# Designing a minibinder for a phage major tail protein

The chosen site on this major tail protein, from an unclassified Caudoviricetes phage, posed a mixed chemical problem. Its strands offered backbone groups in need of hydrogen-bond partners, while hydrophobic side chains lay among polar and charged ones. A 93-residue minibinder had to accommodate them all.

Target sequence: MSSITTAQTIKLSTKASIVSLIGAGPTTQTLDMVEQEYTVEFDGYSQGQQKVADGVAGVVIVNSANMVLIASDQPLNMTVTVGSSSPFTIPSTKRFSYQSTEVVKIELENASGTEANVDYITTTP

Starting binder: RKSKARFLLAPNLIADVDIDDRDEAVSFEVRVGDQVLRMRVPHDKDDAESVEVRTLRIPHDGDDHVLKLKRVRRDGRNTVFLYFDGEFYLGYS

Predicted starting complex, target first:
């Protein structure tokens, strides 16, 4: 028997840690707090952190989600797989937001020259 | 099904994104001030691979910027990407 499915709204605001991961560090606090809002129906969410060493590829950080938010302090290549479709890659980005009604897998590659610190938030139906 | 996102694209330049996924089509509306970039993607069964691009020029603080929605149909699935000045912001499928 599945759990109760309830539509929910999540609001994410850029806090000091999130602001630095979206390409703004503490030194940009004088430019105003940057707030990013996402409203989506979901039953659950998770968040995590991941280090990706320079030269490392194939790092899976999402293996089932309907919304993914990723912020990295280094540009990463992010390969997205939706359902059974062919994967595609968003090259060299620090910021990633993706929504789908199907399973999403995200694989990271760090070719930036510097170890990346990656924060992520995912939602599940 | 509806979802929304809001992005700071540049100092004092905010994009509001509305995604409205209905039985017949998904509609994207990206609003920046008084300007709106829209794309409607029917859920039809055409398996042909294709690409559709729509752009909006946004003047801001003496610069011209480009807001772009790009739809790629592949493997029977539409994926829509949002870019600002070539930088990726959001994907949906």
């Amino acid at each position: 028997m599945s759990s109760i499915t309830t539509a929910q709204t999540i609001k994410l605001s850029t806090k000091a840690s999130i602001v630095s991961l979206i390409g703004a560090g503490p030194t940009t606090q004088t430019l105003d707090m940057v707030e990013q809002e996402y409203t989506v129906e979901f039953d659950g969410y998770s968040q995590g952190q991941q280090k990706v060493a320079d030269g490392v590829a194939g790092v899976v950080i999402v293996n089932s989600a309907n919304m993914v938010l990723i912020a990295s302090d280094q540009p990463l290549n992010m390969t997205v797989t939706v359902g059974s479709s062919s994967p595609f890659t968003i090259p060299s980005t620090k910021r990633f937001s993706y929504q789908s009604t199907e399973v999403v897998k995200i694989e990271l590659e760090n070719a930036s020259g510097t170890e990346a610190n990656v924060d992520y938030i995912t939602t599940t139906p | 099904r509806k979802s929304k996102a809001r992005f700071l694209l540049a100092p004092n330049l905010i994009a509001d994104v509305d995604i409205d996924d209905r039985d017949e089509a998904v509609s994207f509306e990206v609003r920046v001030g008084d300007q709106v970039l829209r794309m409607r993607v029917p859920h039809d069964k055409d398996d042909a691979e294709s690409v559709e691009v729509r752009t909006l020029r946004i003047p801001h603080d003496g610069d011209d910027h480009v807001l772009k929605l790009k739809r790629v149909r592949r493997d029977g699935r539409n994926t829509v990407f949002l870019y600002f000045d070539g930088e990726f912001y959001l994907g949906y499928s």

All structures and binding changes here were predicted by computer, and none was measured in the lab.

In the starting model, binder strands 1 and 8 paired with target strands through their backbones, and strand 7 added side-chain contacts. Each mutant was compared with the parent, meaning the best design up to that point. Mutations always refer to the binder.

## 1. R1G

R1G came out as a neutral change in the prediction. The binder's R1 had only grazed target E41, N66, S100 and T101, and glycine made no lasting contact. There was apparently little to lose, and the parent was retained.

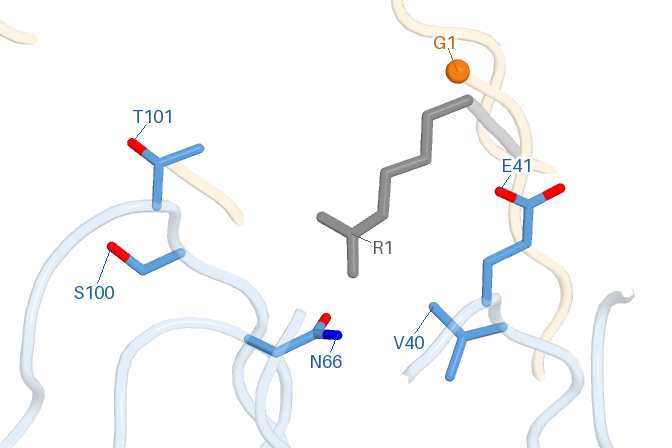
R1G near target V40, E41, N66, S100 and T101, with the old side chain gray, the new one orange and target residues blue. Each close-up shows one of several predicted models, with close polar atoms joined by dashes; the text counts only contacts that most of the models share.

## 2. F81N

According to the model, F81N sharply decreased binding and was discarded. Binder F81, on strand 7, had rested against target F88 and I90, whereas the mutant could not be placed reliably. A small polar amide was probably a poor cover for these hydrophobic side chains.

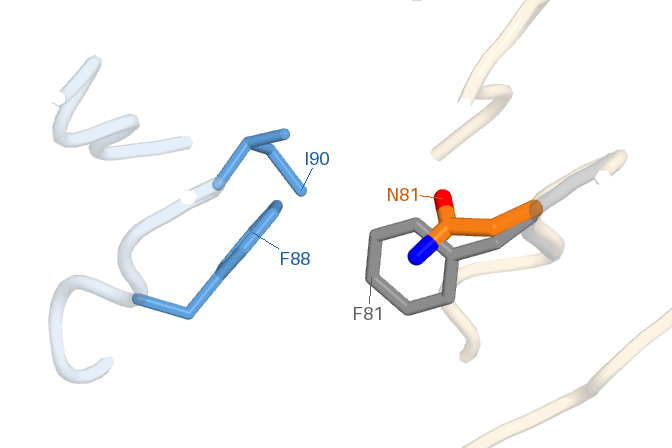
F81N laid onto the parent's pose, beside target F88 and I90.

## 3. R77M

The predicted affinity of R77M was similar to the parent's. On binder strand 7, R77 had packed against target V82, hydrogen-bonded to S85 and formed a salt bridge with E102. Methionine kept only the V82 contact, suggesting that the polar interactions added little net benefit. Arginine stayed.

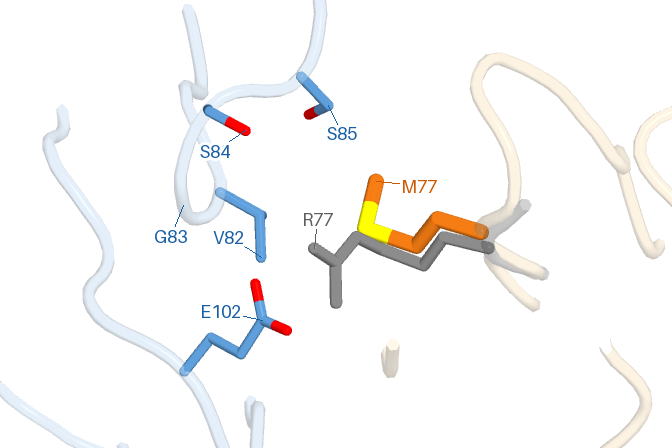
R77M with target V82, G83, S84, S85 and E102.

## 4. R1Q

R1Q was classed as affinity-preserving in the prediction. Glutamine replaced the arginine's glancing contacts with nothing persistent, so the charge at the binder's N-terminus seemed unimportant. The parent was unchanged.

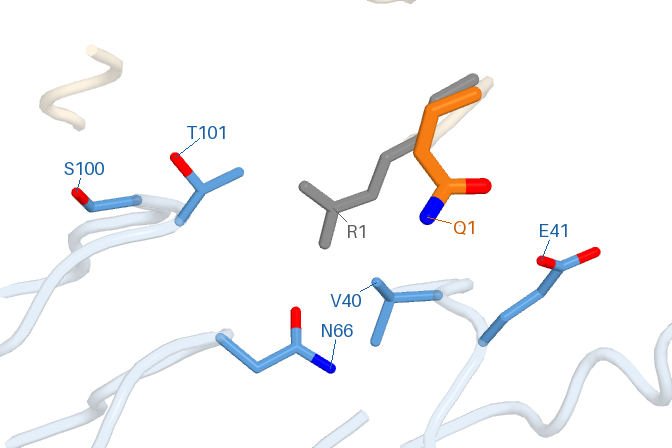
R1Q near target V40, E41, N66, S100 and T101.

## 5. F81Y

F81Y was a predicted setback and was dropped. Tyrosine still lay against target F88 and I90, as phenylalanine had, so the contacts alone did not explain the loss. As with asparagine, a polar group may have been costly beside this hydrophobic patch.

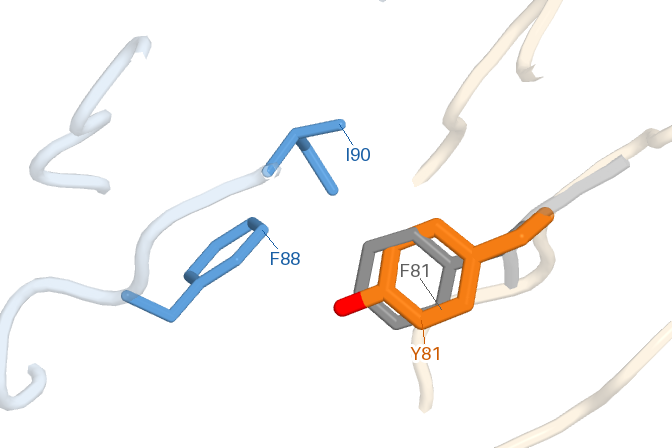
F81Y beside target F88 and I90.

## 6. L8V

In the model, L8V left binding essentially unaffected. L8, on binder strand 1, had touched target V34, while the shorter valine had no consistent partner. That contact appeared dispensable, but with nothing gained, leucine remained.

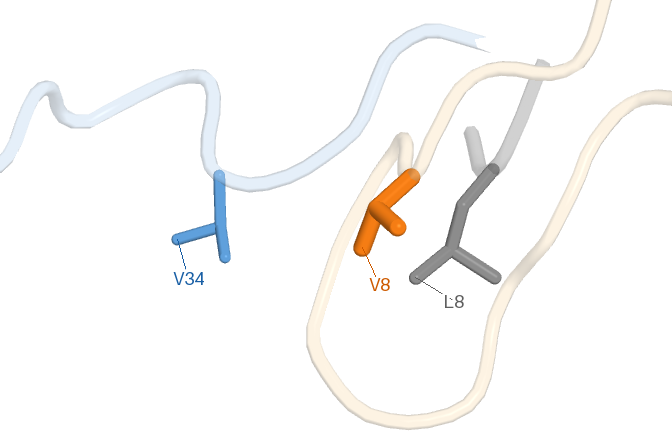
L8V beside target V34.

## 7. K4T+E87Y

K4T+E87Y had about the same computed affinity as the parent and was not adopted. On binder strand 1, T4 kept the lysine's backbone pairing with target T39 and added a side-chain hydrogen bond to it. On strand 8, Y87 gave up the glutamate's salt bridge with target R95 and found no stable replacement. The effects may have cancelled, or both may have been small.

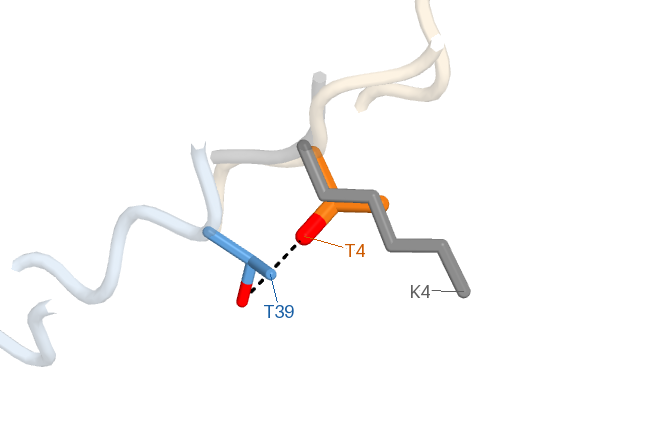
The K4T mutation beside target T39.

## 8. R1V

R1V was predicted to preserve affinity. Valine did not engage the target residues that arginine had brushed. Elsewhere, binder R74 gained a hydrogen bond to the backbone of target P87, and the backbone of binder Y89 gained one to target S97. Neither brought an evident benefit, so the parent stood.

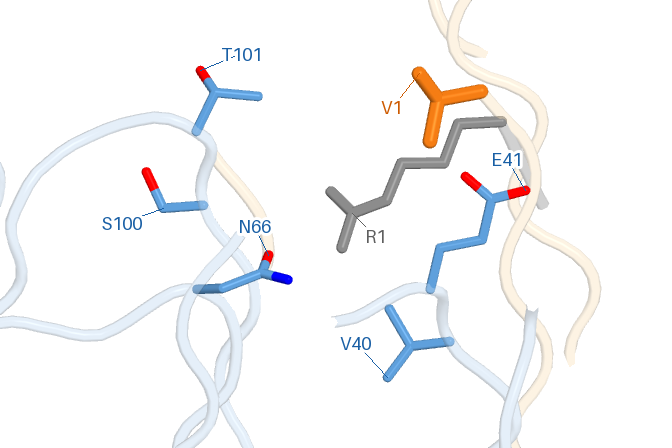
R1V near target V40, E41, N66, S100 and T101.

## 9. S93H

The predicted result for S93H was a setback, and serine was kept. The binder's C-terminal S93 had packed against and hydrogen-bonded to target Y98, while its backbone bonded to Q99, S100 and T101. Histidine leaned on target V82, Y98 and S100 but retained only the backbone pairing with Q99. The extra packing apparently could not repay the lost hydrogen bonds.

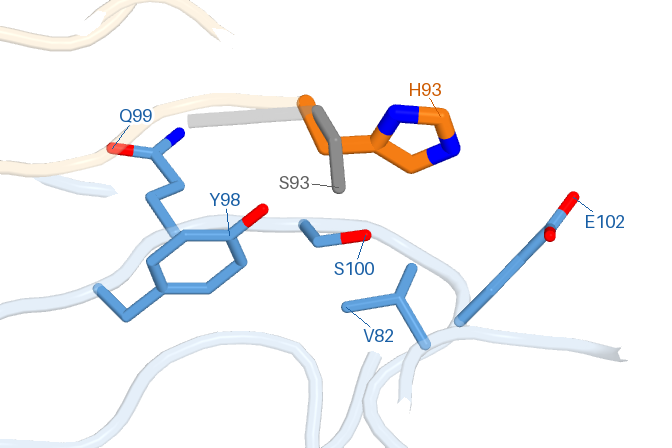
S93H with target V82, Y98, Q99, S100 and E102.

## 10. Y92K

The model indicated that Y92K greatly decreased binding, ruling it out. Y92, on binder strand 8, had lain against target Q99, and the lysine mutant had no dependable binding pose. The ring may have steadied this end of the strand pairing in a way that a flexible, charged chain could not.

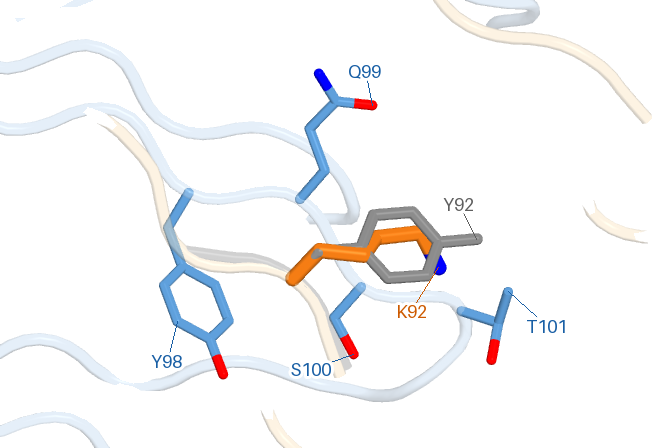
Y92K laid onto the parent's pose, with target Y98, Q99, S100 and T101.

## 11. E87R

Predicted affinity for E87R was far lower than the parent's, and it was rejected. Binder E87 had formed a salt bridge with target R95, but with arginine no convincing complex emerged. Since uncharged tyrosine had been tolerated alongside K4T, repulsion from R95 was a likelier cause than loss of the bridge alone.

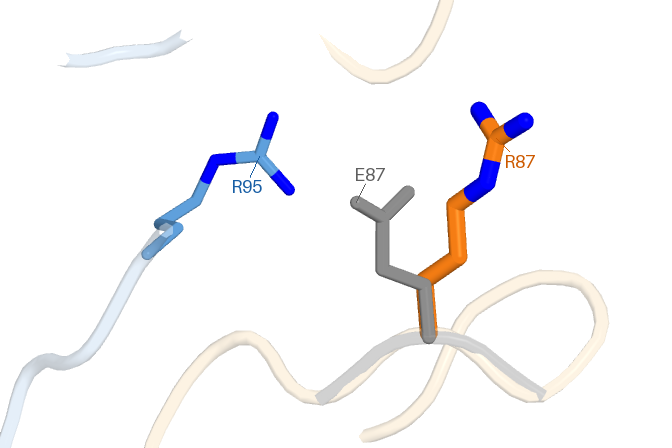
E87R laid onto the parent's pose, beside target R95.

## 12. T79I

T79I was predicted to enhance affinity and became the parent. On binder strand 7, threonine had contacted only target Y98, whereas isoleucine reached both Y98 and F88. It kept the β-branching that suits a strand, and its larger nonpolar surface plausibly fitted these rings better. Nearby, binder R77 traded its hydrogen bond to target S85 for a packing contact.

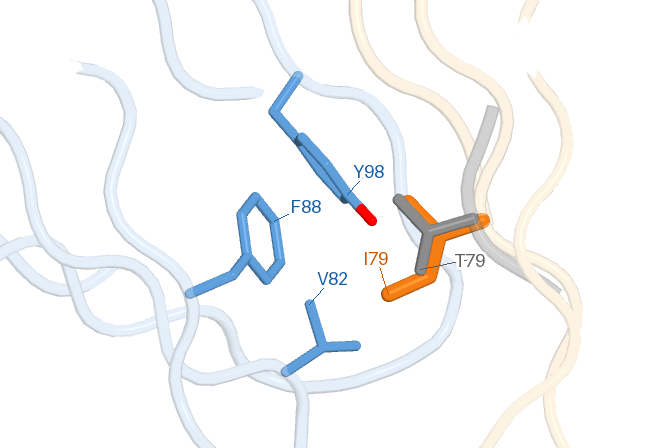
T79I with target V82, F88 and Y98.

## 13. F81R

F81R amounted to a large predicted setback and went no further. In the new parent, binder F81 rested on target F88, but the arginine mutant's placement was uncertain. Setting a charge against the hydrophobic patch was the likely problem, consistent with the asparagine and tyrosine results.

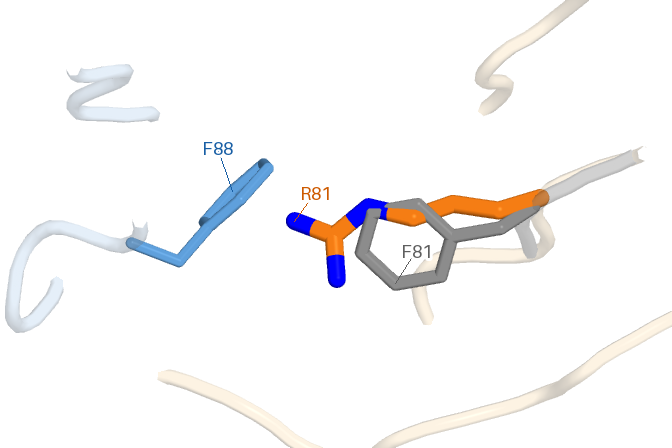
F81R laid onto the parent's pose, beside target F88.

## 14. S3F+S93R

According to the model, S3F+S93R decreased binding severely and was set aside. Binder S3, on strand 1, had touched target V40 and hydrogen-bonded to Q99. Binder S93 had bonded to target Y98 and S100 and paired with the Q99 backbone. The mutant yielded no trustworthy pose. Bulky replacements may have disrupted these polar contacts, but the blame could not be assigned to either mutation.

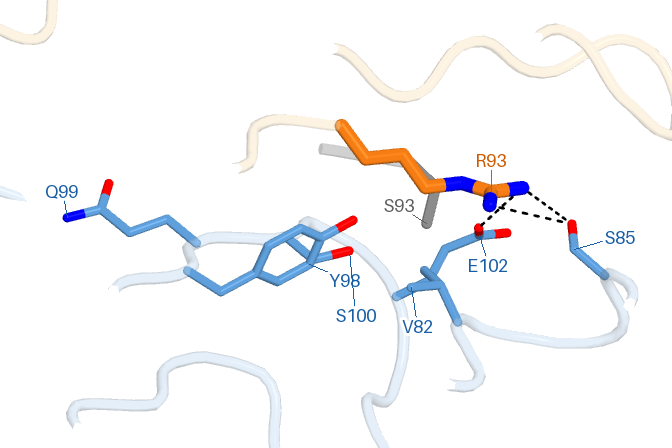
The S93R mutation with target V82, S85, Y98, Q99, S100 and E102.

## 15. A10L+F81L

A10L+F81L had higher predicted affinity than the parent and replaced it. Binder position 10, on strand 1, made no regular target contact as either alanine or leucine. L81 kept the phenylalanine's contact with target F88 and, unlike the earlier replacements, was wholly nonpolar.

Elsewhere, binder R74 met target S86, binder R77 bonded to the target V82 backbone, and the binder Y89 backbone bonded to target S97. Binder I79 lost touch with target Y98. The interface seemed to have shifted, and neither mutation could be credited alone.

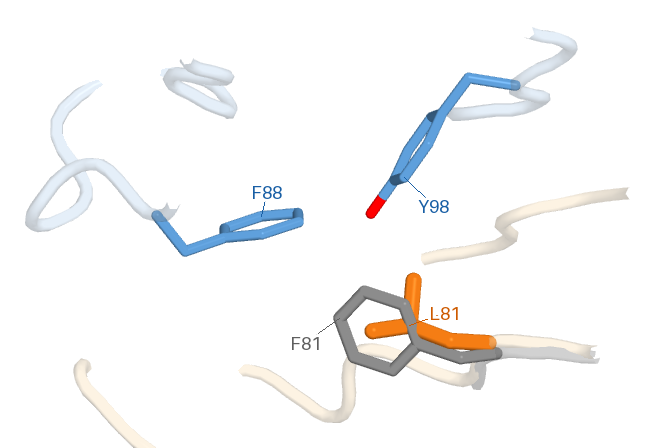
The F81L mutation with target F88 and Y98.

## 16. F88Y

F88Y was classed as affinity-enhancing in the prediction and was carried forward. On binder strand 8, tyrosine kept the phenylalanine's packing against target I90 and F96 and added a hydrogen bond to target T93. That bond came from the binder's backbone, so the new hydroxyl did not directly explain the gain.

Binder I79 regained target Y98, binder L81 reached target I90, and binder Y89 now paired backbone to backbone with target S97. The R74 and R77 contacts gained in the previous step disappeared. Better seating of the strands may have accounted for the improvement.

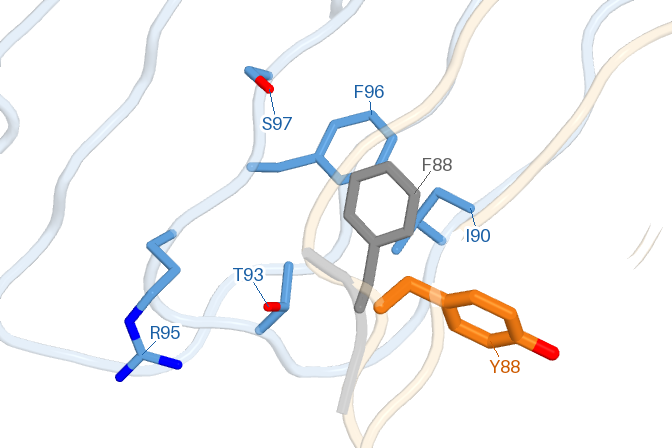
F88Y with target I90, T93, R95, F96 and S97.

## What the target wants from a binder

The best design was T79I+A10L+F81L+F88Y. It had a confidently modelled interface and was predicted to bind far better than the starting binder.

Final binder: RKSKARFLLLPNLIADVDIDDRDEAVSFEVRVGDQVLRMRVPHDKDDAESVEVRTLRIPHDGDDHVLKLKRVRRDGRNIVLLYFDGEYYLGYS

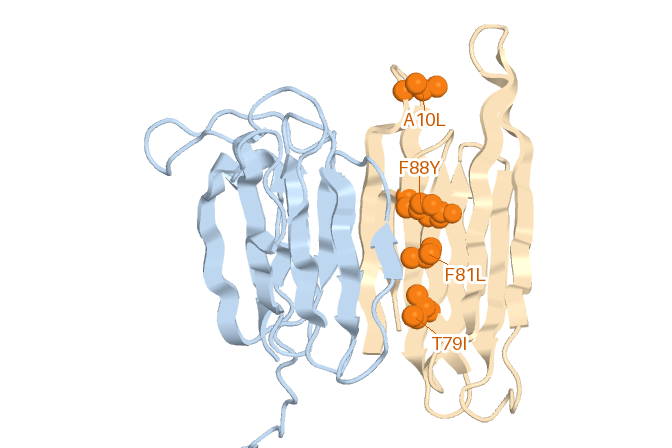
The final complex, with the target pale blue, the binder pale orange and side chains that differ from the start as orange spheres.

Backbone pairing framed the modelled interface. Binder K4, R6 and L8 paired with target T39, E37 and E35, while binder Y89, G91 and S93 paired along target S97 and Q99. Between these strands, the predictions favored hydrophobic cover for target F88, I90, F96 and Y98. That meant isoleucine at binder position 79, a nonpolar residue at 81 (leucine, when accompanied by A10L) and tyrosine at 88.

The predictions also favored keeping binder Y92 and the small, hydrogen-bonding S93, with weaker evidence for S3. Binder position 1 was permissive, and positions 8 and 77 each tolerated a nonpolar substitute. The changes to avoid, by these predictions, were polar or charged groups at binder position 81, a positive charge at 87 facing target R95, lysine at 92 and bulk at 93.